# A nanobody against a winged helix-turn-helix regulator

## The starting design

The starting design was a nanobody (VHH) whose CDR loops rested on a largely helical patch of a winged helix-turn-helix transcriptional regulator from Bacillota. All structures and outcomes here came from structure prediction, so they are plausible estimates and not measurements.

Target, possibly one domain of the protein: MNCQTNLKLPLKELSHNGVMNKAKTLDEKLLDLLKEDGNQSAAGLAEIVGSSQRTVQRALRRLMDEGKIEHVGSNRFGHYVIK

Starting nanobody: DVQLVESGGGLVQAGGSLRVSCAASGRTSSIITMGWFRQAPGKEREFVAAINVYSDNTYYADSVKGRFTISRDSAKNTVYLQMNSLKPEDTAVYYCAAARSFRRSQLDRPDFYNYWGQGTQVTVSS

Computed backbone of the complex, before any changes:
């Protein structure tokens, strides 16, 4: 009996092989959208990703706190840039 | 700067099934909505189905609901339309379309979409 048959398939190998099927997180989706167009409102982003505006606002604040995006310019005329 | 190419059309008997595909190339990262329209001779182009590539939510015209399924393969930038229980009334040129935005209330409007393929003929015989 061969106990080596894939019971211990390395987590790295499964992670690599599963990359194309992995669902993106909300934060990853927001980063992708802002990379294409940084001049988007939380309401517009929420409609695209299928989340509430409050959830998107929270995620944008988290991304800024983590240093992954920055709001450049004034509150009214600014936009997001990817860091 | 986005190109859409449909394939998989053909002749099929009523009650049969067919899958059409749409491959996107170019600046595909800008696409938020992909969809299918169809146009029979002498008729206006009509909405069939759409998918939001961020939420994966799907939307269908009432005439195809329950028979047609839109899906996508993000690794290949490809959208599919699986058509089951086909009827002669489904005979049309099927067009792939893509938009740089998403608005639920505008998915059935051709002028919402920024890019169009050349179409693939689907013919359903009785």
């Amino acid at each position: 009996m061969n106990c080596q048959t894939n019971l211990k398939l390395p987590l790295k190998e499964l992670s690599h092989n599963g990359v194309m099927n992995k669902a993106k997180t909300l934060d990853e989706k927001l980063l992708d959208l802002l990379k294409e167009d940084g001049n988007q409102s939380a309401a517009g982003l929420a409609e695209i990703v299928g989340s509430s505006q409050r959830t998107v606002q929270r995620a944008l604040r988290r991304l800024m706190d983590e240093g992954k995006i920055e709001h450049v310019g004034s509150n009214r005329f600014g936009h997001y840039v990817i860091k | 700067d986005v190109q859409l190419v449909e394939s998989g059309g053909g002749l099929v008997q009523a009650g049969g099934s067919l899958r059409v595909s749409c491959a996107a190339s170019g600046r595909t990262s800008s696409i938020i909505t992909m969809g299918w329209f169809r146009q029979a001779p002498g008729k206006e182009r009509e909405f069939v189905a759409a998918i939001n590539v961020y939420s994966d939510n799907t939307y269908y015209a009432d005439s195809v609901k329950g028979r047609f399924t839109i899906s996508r393969d993000s690794a290949k930038n490809t959208v599919y339309l699986q058509m089951n229980s086909l009827k002669p009334e489904d005979t049309a040129v099927y067009y792939c379309a893509a938009a740089r935005s998403f608005r639920r209330s505008q998915l059935d409007r051709p002028d919402f979409y920024n890019y169009w393929g050349q179409g693939t003929q689907v013919t359903v015989s009785s």

Residues are numbered sequentially along each chain, not by an antibody scheme. In the binder's CDR1, R27 formed a salt bridge and S29 a hydrogen bond with target E36, while I32 packed against target L33 and I48. In CDR2, N52 hydrogen-bonded to the backbone of target I48. Binder Y54 made a backbone hydrogen bond with target K29 and lay against target K29, L33 and I48. In CDR3, F102 rested on target E47.

Each candidate was made from, and compared with, the best design so far, called the incumbent. All mutations were in the binder.

## CDR1 and CDR3 along the target helices

The first candidate, I32->V + S101->N, was predicted to improve binding. The shorter valine in CDR1 kept its contact with target I48 but no longer reached L33. In CDR3, asparagine grazed target I48, where serine had made no steady contact. The pose shifted, perhaps to a more comfortable fit, but neither mutation could be credited alone. Both were carried forward.

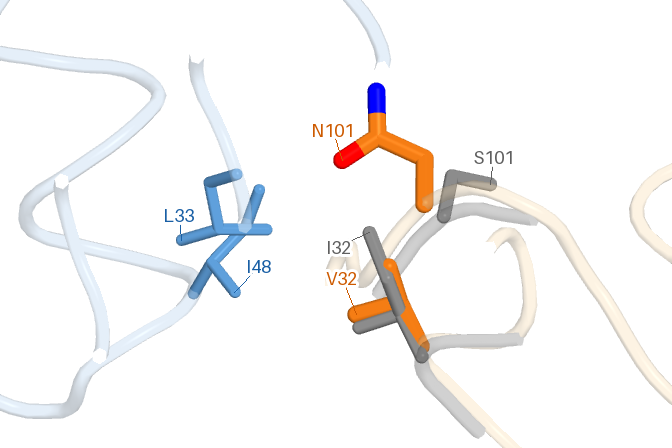
I32->V + S101->N near target L33 and I48, with old side chains in gray, new ones in orange and target residues in blue. Only one of the repeated predictions is pictured each time, with dashes for its possible hydrogen bonds; the description keeps to bonds found in a majority of the models.

With S29->H + N101->Y, predicted binding was much weaker. Histidine preserved the hydrogen bond to target E36 and also packed against it, while tyrosine traded a light touch on target I48 for a hydrogen bond to D37. However, the binder moved, and its F102 lost the packing it had in the incumbent against target I48. The new contacts may have come at the expense of that hydrophobic fit.

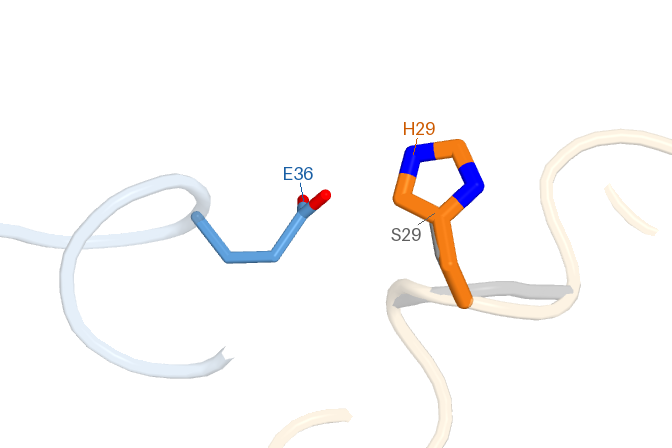
S29->H beside target E36, with the old binder laid onto the new pose.

R27->P was far inferior by the score. The salt bridge to target E36 disappeared, proline made no steady contact, and the pose changed. Proline also restricts the backbone and lacks an amide hydrogen, so the cause may have been the shape of CDR1 rather than the missing charge.

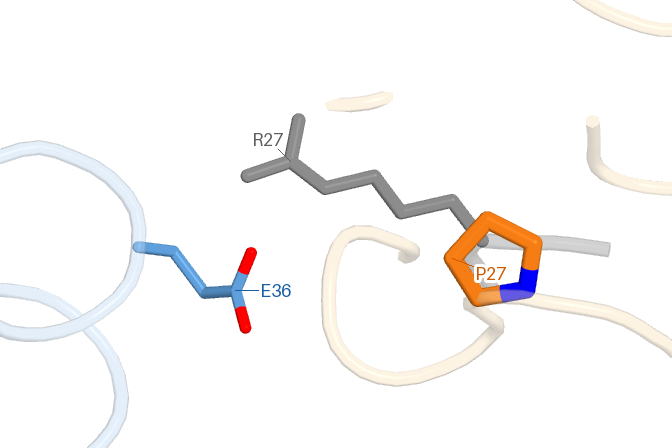
R27->P near target E36.

F102->Y + R103->H left predicted binding essentially unchanged. Despite a shift in pose, tyrosine covered target E47 and I48 as phenylalanine had, consistent with their shared aromatic ring. Arginine had only brushed target G44 and E47, and histidine brushed E47 alone. The incumbent was retained.

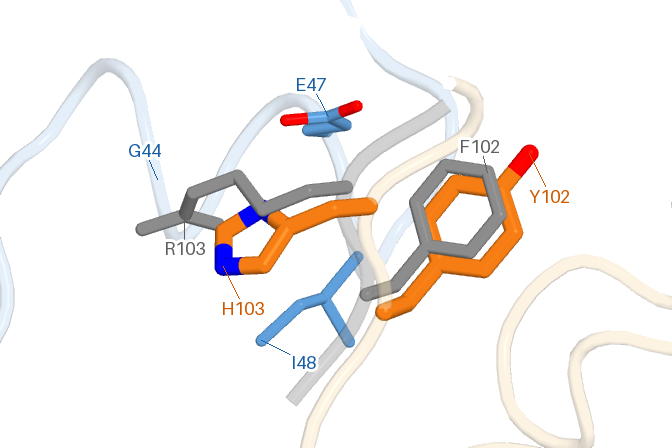
F102->Y + R103->H with target G44, E47 and I48.

## CDR2 and CDR3 around target I48

V32->I + S55->V was predicted to impair binding greatly. The restored isoleucine again reached target L33 as well as I48. In CDR2, valine packed on target V49, where serine had lightly touched I48 and V49. Yet the binder shifted, and its Y54 lost the backbone hydrogen bond to target K29. Added hydrophobic bulk at either position may have displaced the loop.

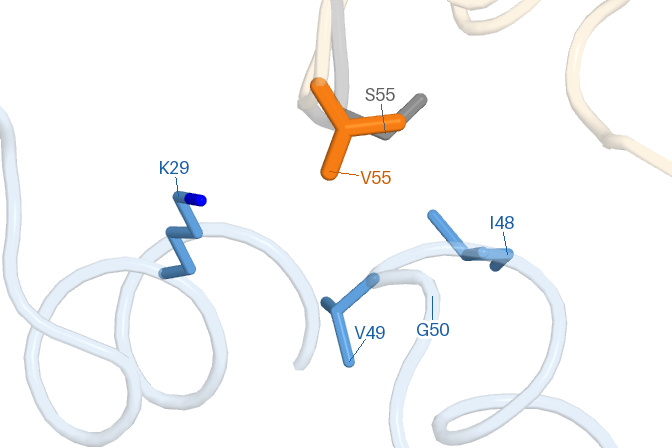
S55->V among target K29, I48, V49 and G50.

Predicted binding was sharply reduced by Y54->R. Tyrosine had combined its backbone hydrogen bond with packing against target K29, L33 and I48, whereas the arginine variant could not be placed with confidence. A flexible, charged side chain was probably a poor substitute for a broad ring on this mostly nonpolar surface.

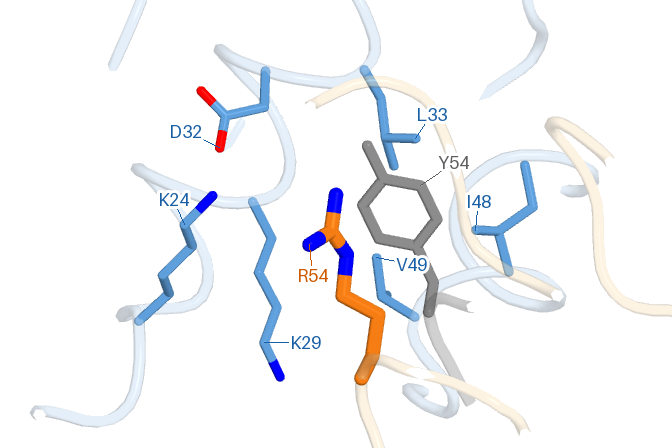
Y54->R with target K24, K29, D32, L33, I48 and V49.

The candidate F102->P was also far inferior by the score. Proline made no steady contact in place of the ring's packing on target E47 and I48, and nearby binder R104 lost its backbone hydrogen bond to target E47. Binder S29 gained some packing on target E36, evidently too little to compensate. Proline probably both uncovered the helix and reshaped CDR3.

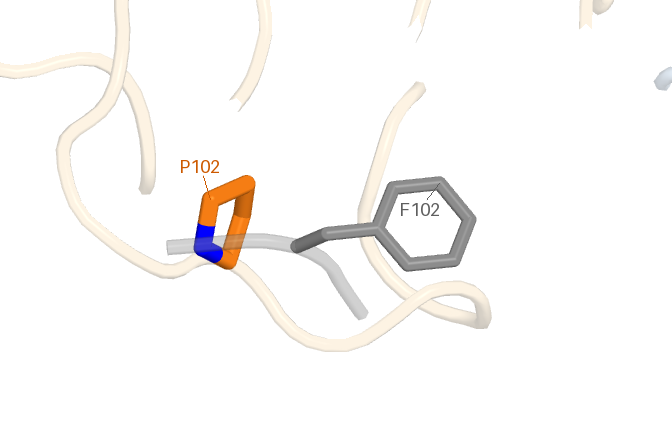
F102->P with the old binder laid onto the new pose and no target residue close enough to be drawn.

For N101->R, predicted binding was much weaker. Arginine gave up asparagine's slight contact with target I48 and formed a salt bridge with D37 as the pose shifted. Like tyrosine at this position, it was a large side chain that reached target D37 in a poorer design. Reaching that far may have pulled the binder out of its preferred seat.

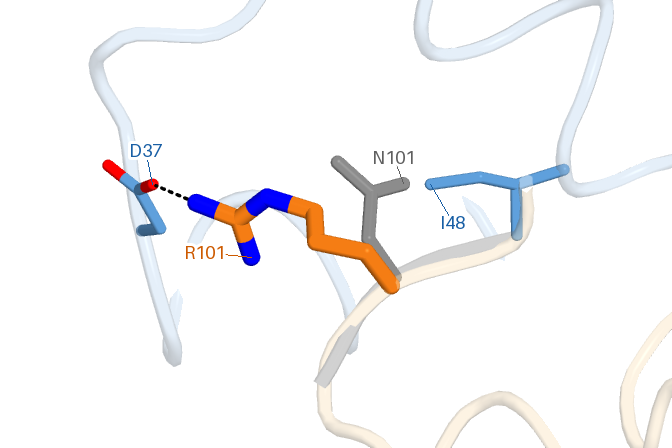
N101->R with target D37 and I48.

S55->Y was predicted to impair binding, though less severely. Serine had only skimmed target I48 and V49, whereas tyrosine packed against both and against G50, in the loop after the helix. The pose moved, suggesting that the ring could be accommodated only at a cost to the overall fit.

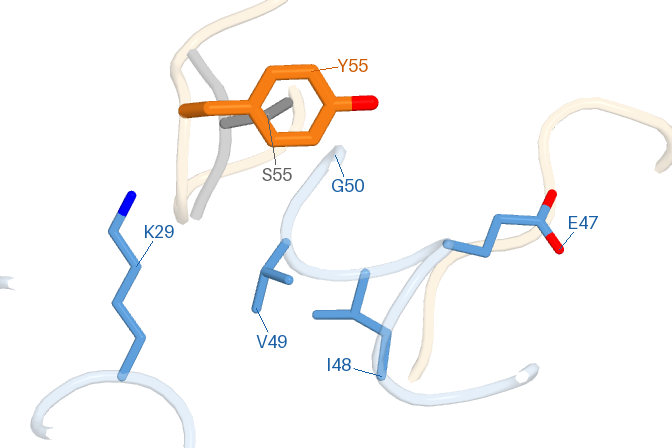
S55->Y among target K29, E47, I48, V49 and G50.

F102->N greatly reduced predicted binding. Asparagine made only glancing contact with target E47 and I48, both of which phenylalanine had covered. No change of pose accompanied the loss, which pointed to the ring's packing itself: a small polar amide offers little surface to an isoleucine or to the aliphatic stem of a glutamate.

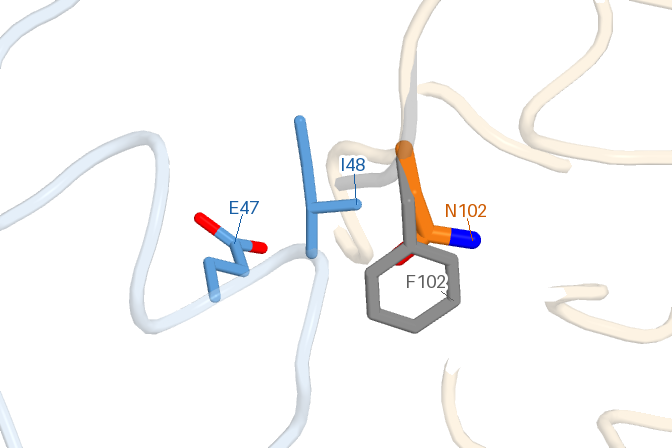
F102->N beside target E47 and I48.

S55->L + R103->Y was far inferior by the score. Serine had lightly touched target I48 and V49, and arginine G44 and E47, but the variant had no reliable pose. Crowding by leucine was plausible after the tyrosine result at position 55, although the CDR3 mutation could equally have been responsible.

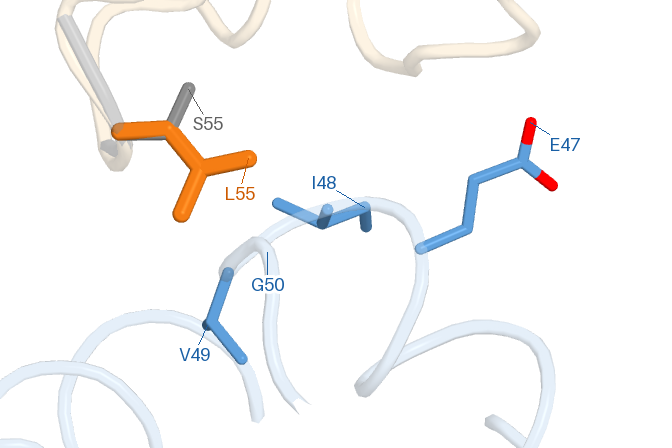
S55->L near target E47, I48, V49 and G50, with the variant laid onto the incumbent's pose.

With Y54->D, predicted binding was again much weaker, and no trustworthy arrangement of the complex emerged. Aspartate might have paired with target K29, but it is too short and polar to cover L33 and I48 as tyrosine had. Neither charge had worked here, suggesting that packing mattered more.

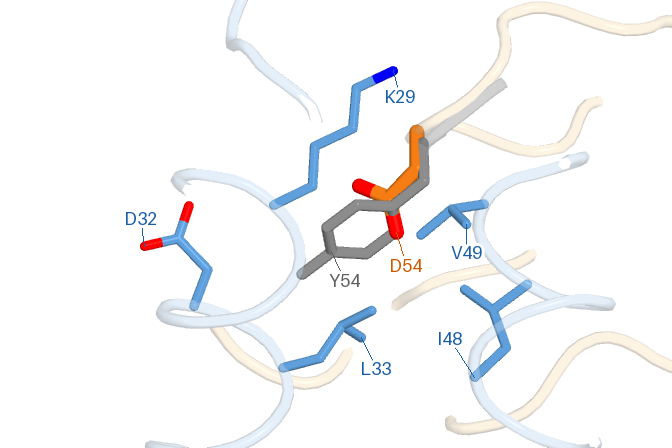
Y54->D near target K29, D32, L33, I48 and V49, with the variant laid onto the incumbent's pose.

F102->L + R103->P was predicted to impair binding severely. It removed the ring from target E47 and I48 and replaced an arginine that had grazed G44 and E47, leaving the binder's placement uncertain. Because proline could have distorted CDR3 by itself, this candidate did not settle whether leucine could serve at position 102.

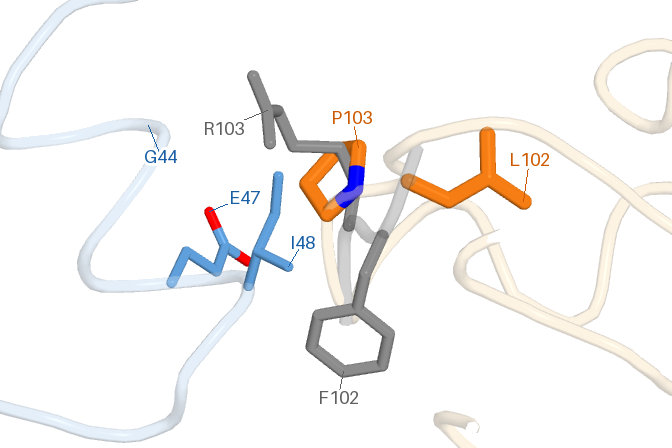
F102->L + R103->P near target G44, E47 and I48, with the variant laid onto the incumbent's pose.

Predicted binding fell steeply with Y54->L, which also yielded no dependable pose. Leucine is hydrophobic, yet it did not stand in for tyrosine against target K29, L33 and I48. Together with arginine and aspartate, it suggested that the site needed the reach and flat face of an aromatic ring.

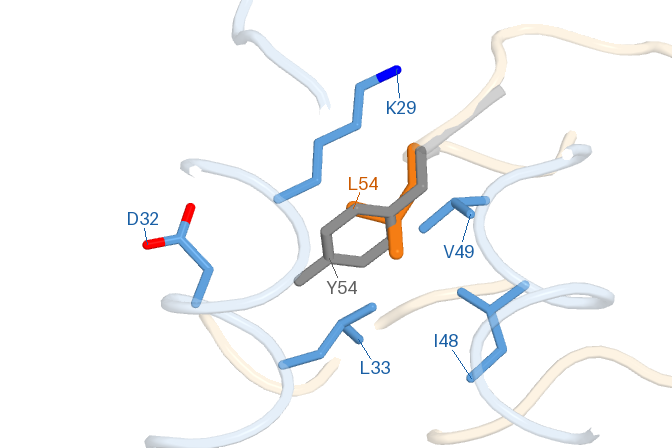
Y54->L near target K29, D32, L33, I48 and V49, with the variant laid onto the incumbent's pose.

## The CDR3 base and the CDR2 turn

Y113->W was superior by the score. Neither residue at this position, near the end of CDR3, made steady contact with the target, so the contacts did not explain the gain. The larger ring may have supported the loop from within the nanobody. This candidate became the incumbent.

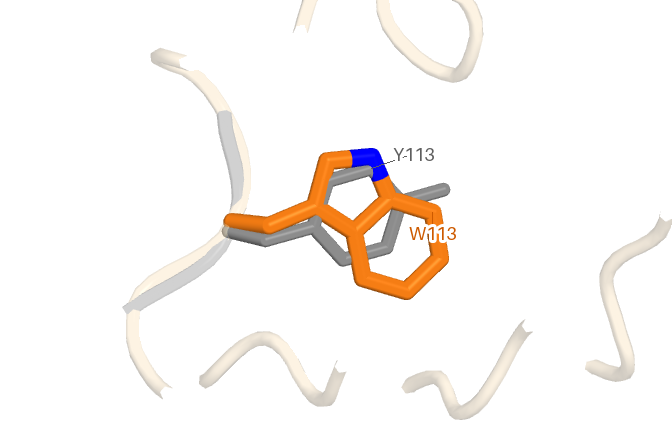
Y113->W with the old binder laid onto the new pose and no target residue close enough to be drawn.

With V53->F + S55->T, predicted binding was stronger. Position 53 had no steady target contact before or after. Threonine packed on target V49, replacing serine's faint contacts with I48, V49 and G50. Binder Y54 now reached target V49 too, and binder R103 packed on target G44 and hydrogen-bonded to its backbone. Threonine adds a methyl group while keeping the hydroxyl that valine lacks, which may have suited this helix end, but its effect could not be separated from that of F53. Both mutations were kept.

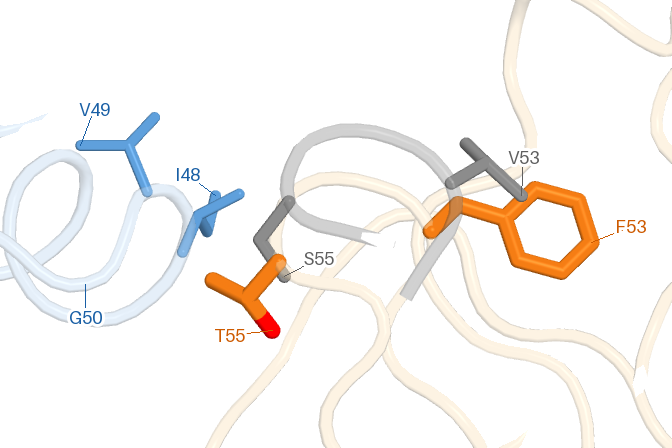
V53->F + S55->T with target I48, V49 and G50.

## Contacts with target E36 and I48

S29->L + V32->Q was predicted to impair binding greatly, and the complex could not be modelled with confidence. Leucine removed the hydroxyl available to hydrogen-bond with target E36, while glutamine replaced the valine on target I48 with a polar group. Each was a plausible chemical mismatch, and either might have sufficed.

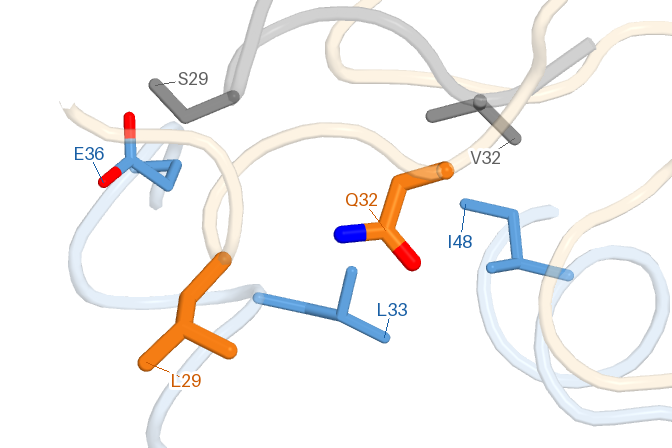
S29->L + V32->Q with target L33, E36 and I48.

N52->I was far inferior by the score. Isoleucine could not replace asparagine's hydrogen bond to the backbone of target I48, and only grazed E47 and I48. In the shifted pose, binder Y59 hydrogen-bonded to target E47, and binder R100 packed and formed a salt bridge with target E36. Meanwhile, binder R27 and S29 lost their hold on target E36, and binder V32 left target I48. The asparagine's bond had probably kept the interface in register.

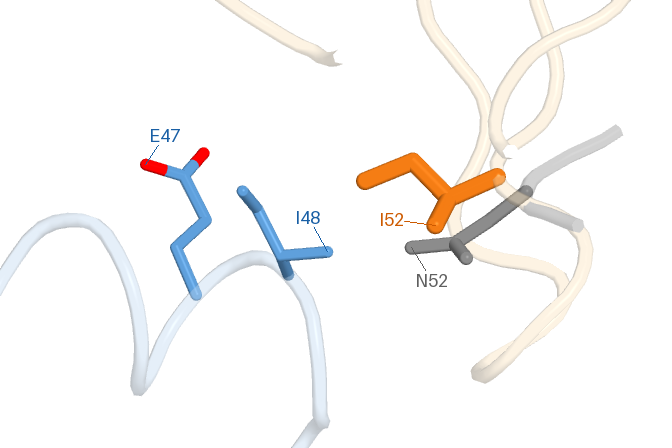
N52->I beside target E47 and I48.

Predicted binding was about the same with R27->K. Lysine kept the positive charge but made no steady contact, so the salt bridge to target E36 appeared dispensable. This supported the idea that proline had done its harm through the backbone. The incumbent stayed, with arginine.

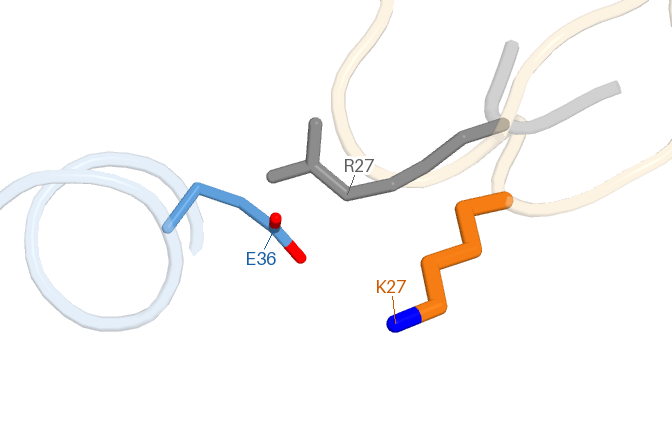
R27->K near target E36.

## The resulting complex

The best design carried I32->V + V53->F + S55->T + S101->N + Y113->W. Its predicted binding was far stronger than that of the starting design, and its interface was modelled with confidence.

Final nanobody: DVQLVESGGGLVQAGGSLRVSCAASGRTSSIVTMGWFRQAPGKEREFVAAINFYTDNTYYADSVKGRFTISRDSAKNTVYLQMNSLKPEDTAVYYCAAARNFRRSQLDRPDFWNYWGQGTQVTVSS

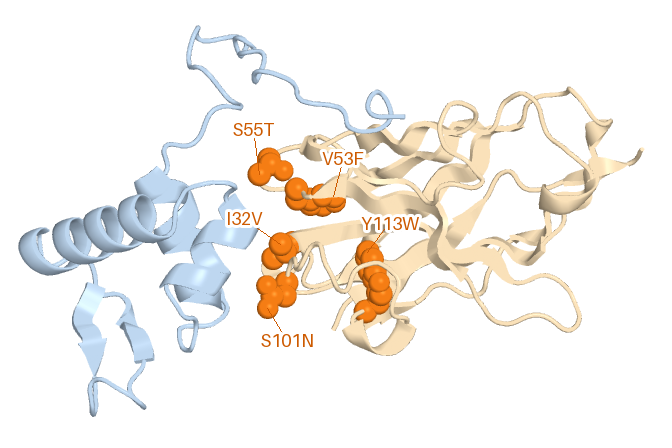
The whole final complex, with the target in pale blue, the binder in pale orange and side chains that differ from the start as orange spheres.

## What this target wants from a binder

The predictions favored a compact grip around target I48, carried by three binder positions. Position 54 needed tyrosine, among the residues tried, lying across target K29, L33, I48 and V49. Position 102 favored an aromatic ring, phenylalanine or apparently tyrosine, over target E47 and I48. Position 52 favored asparagine, hydrogen-bonded to the backbone of target I48.

Around that core, the better-scoring designs had modest side chains: binder V32 on target I48, T55 on target V49, S29 bonded to target E36, and asparagine at 101, although none was isolated as a cause. Binder R103 and R104 added hydrogen bonds with target G44 and E47, while position 27 accepted arginine or lysine. Binder W113 improved predicted binding without steady target contact, and F53 may have helped indirectly too.

The predictions disfavored proline at binder positions 27 and 102, loss of the ring at 54 or 102, a hydrophobic replacement at 52, bulky residues at 55, and long side chains reaching from 101 to target D37. New contacts tended not to pay when they disturbed the fit around target I48.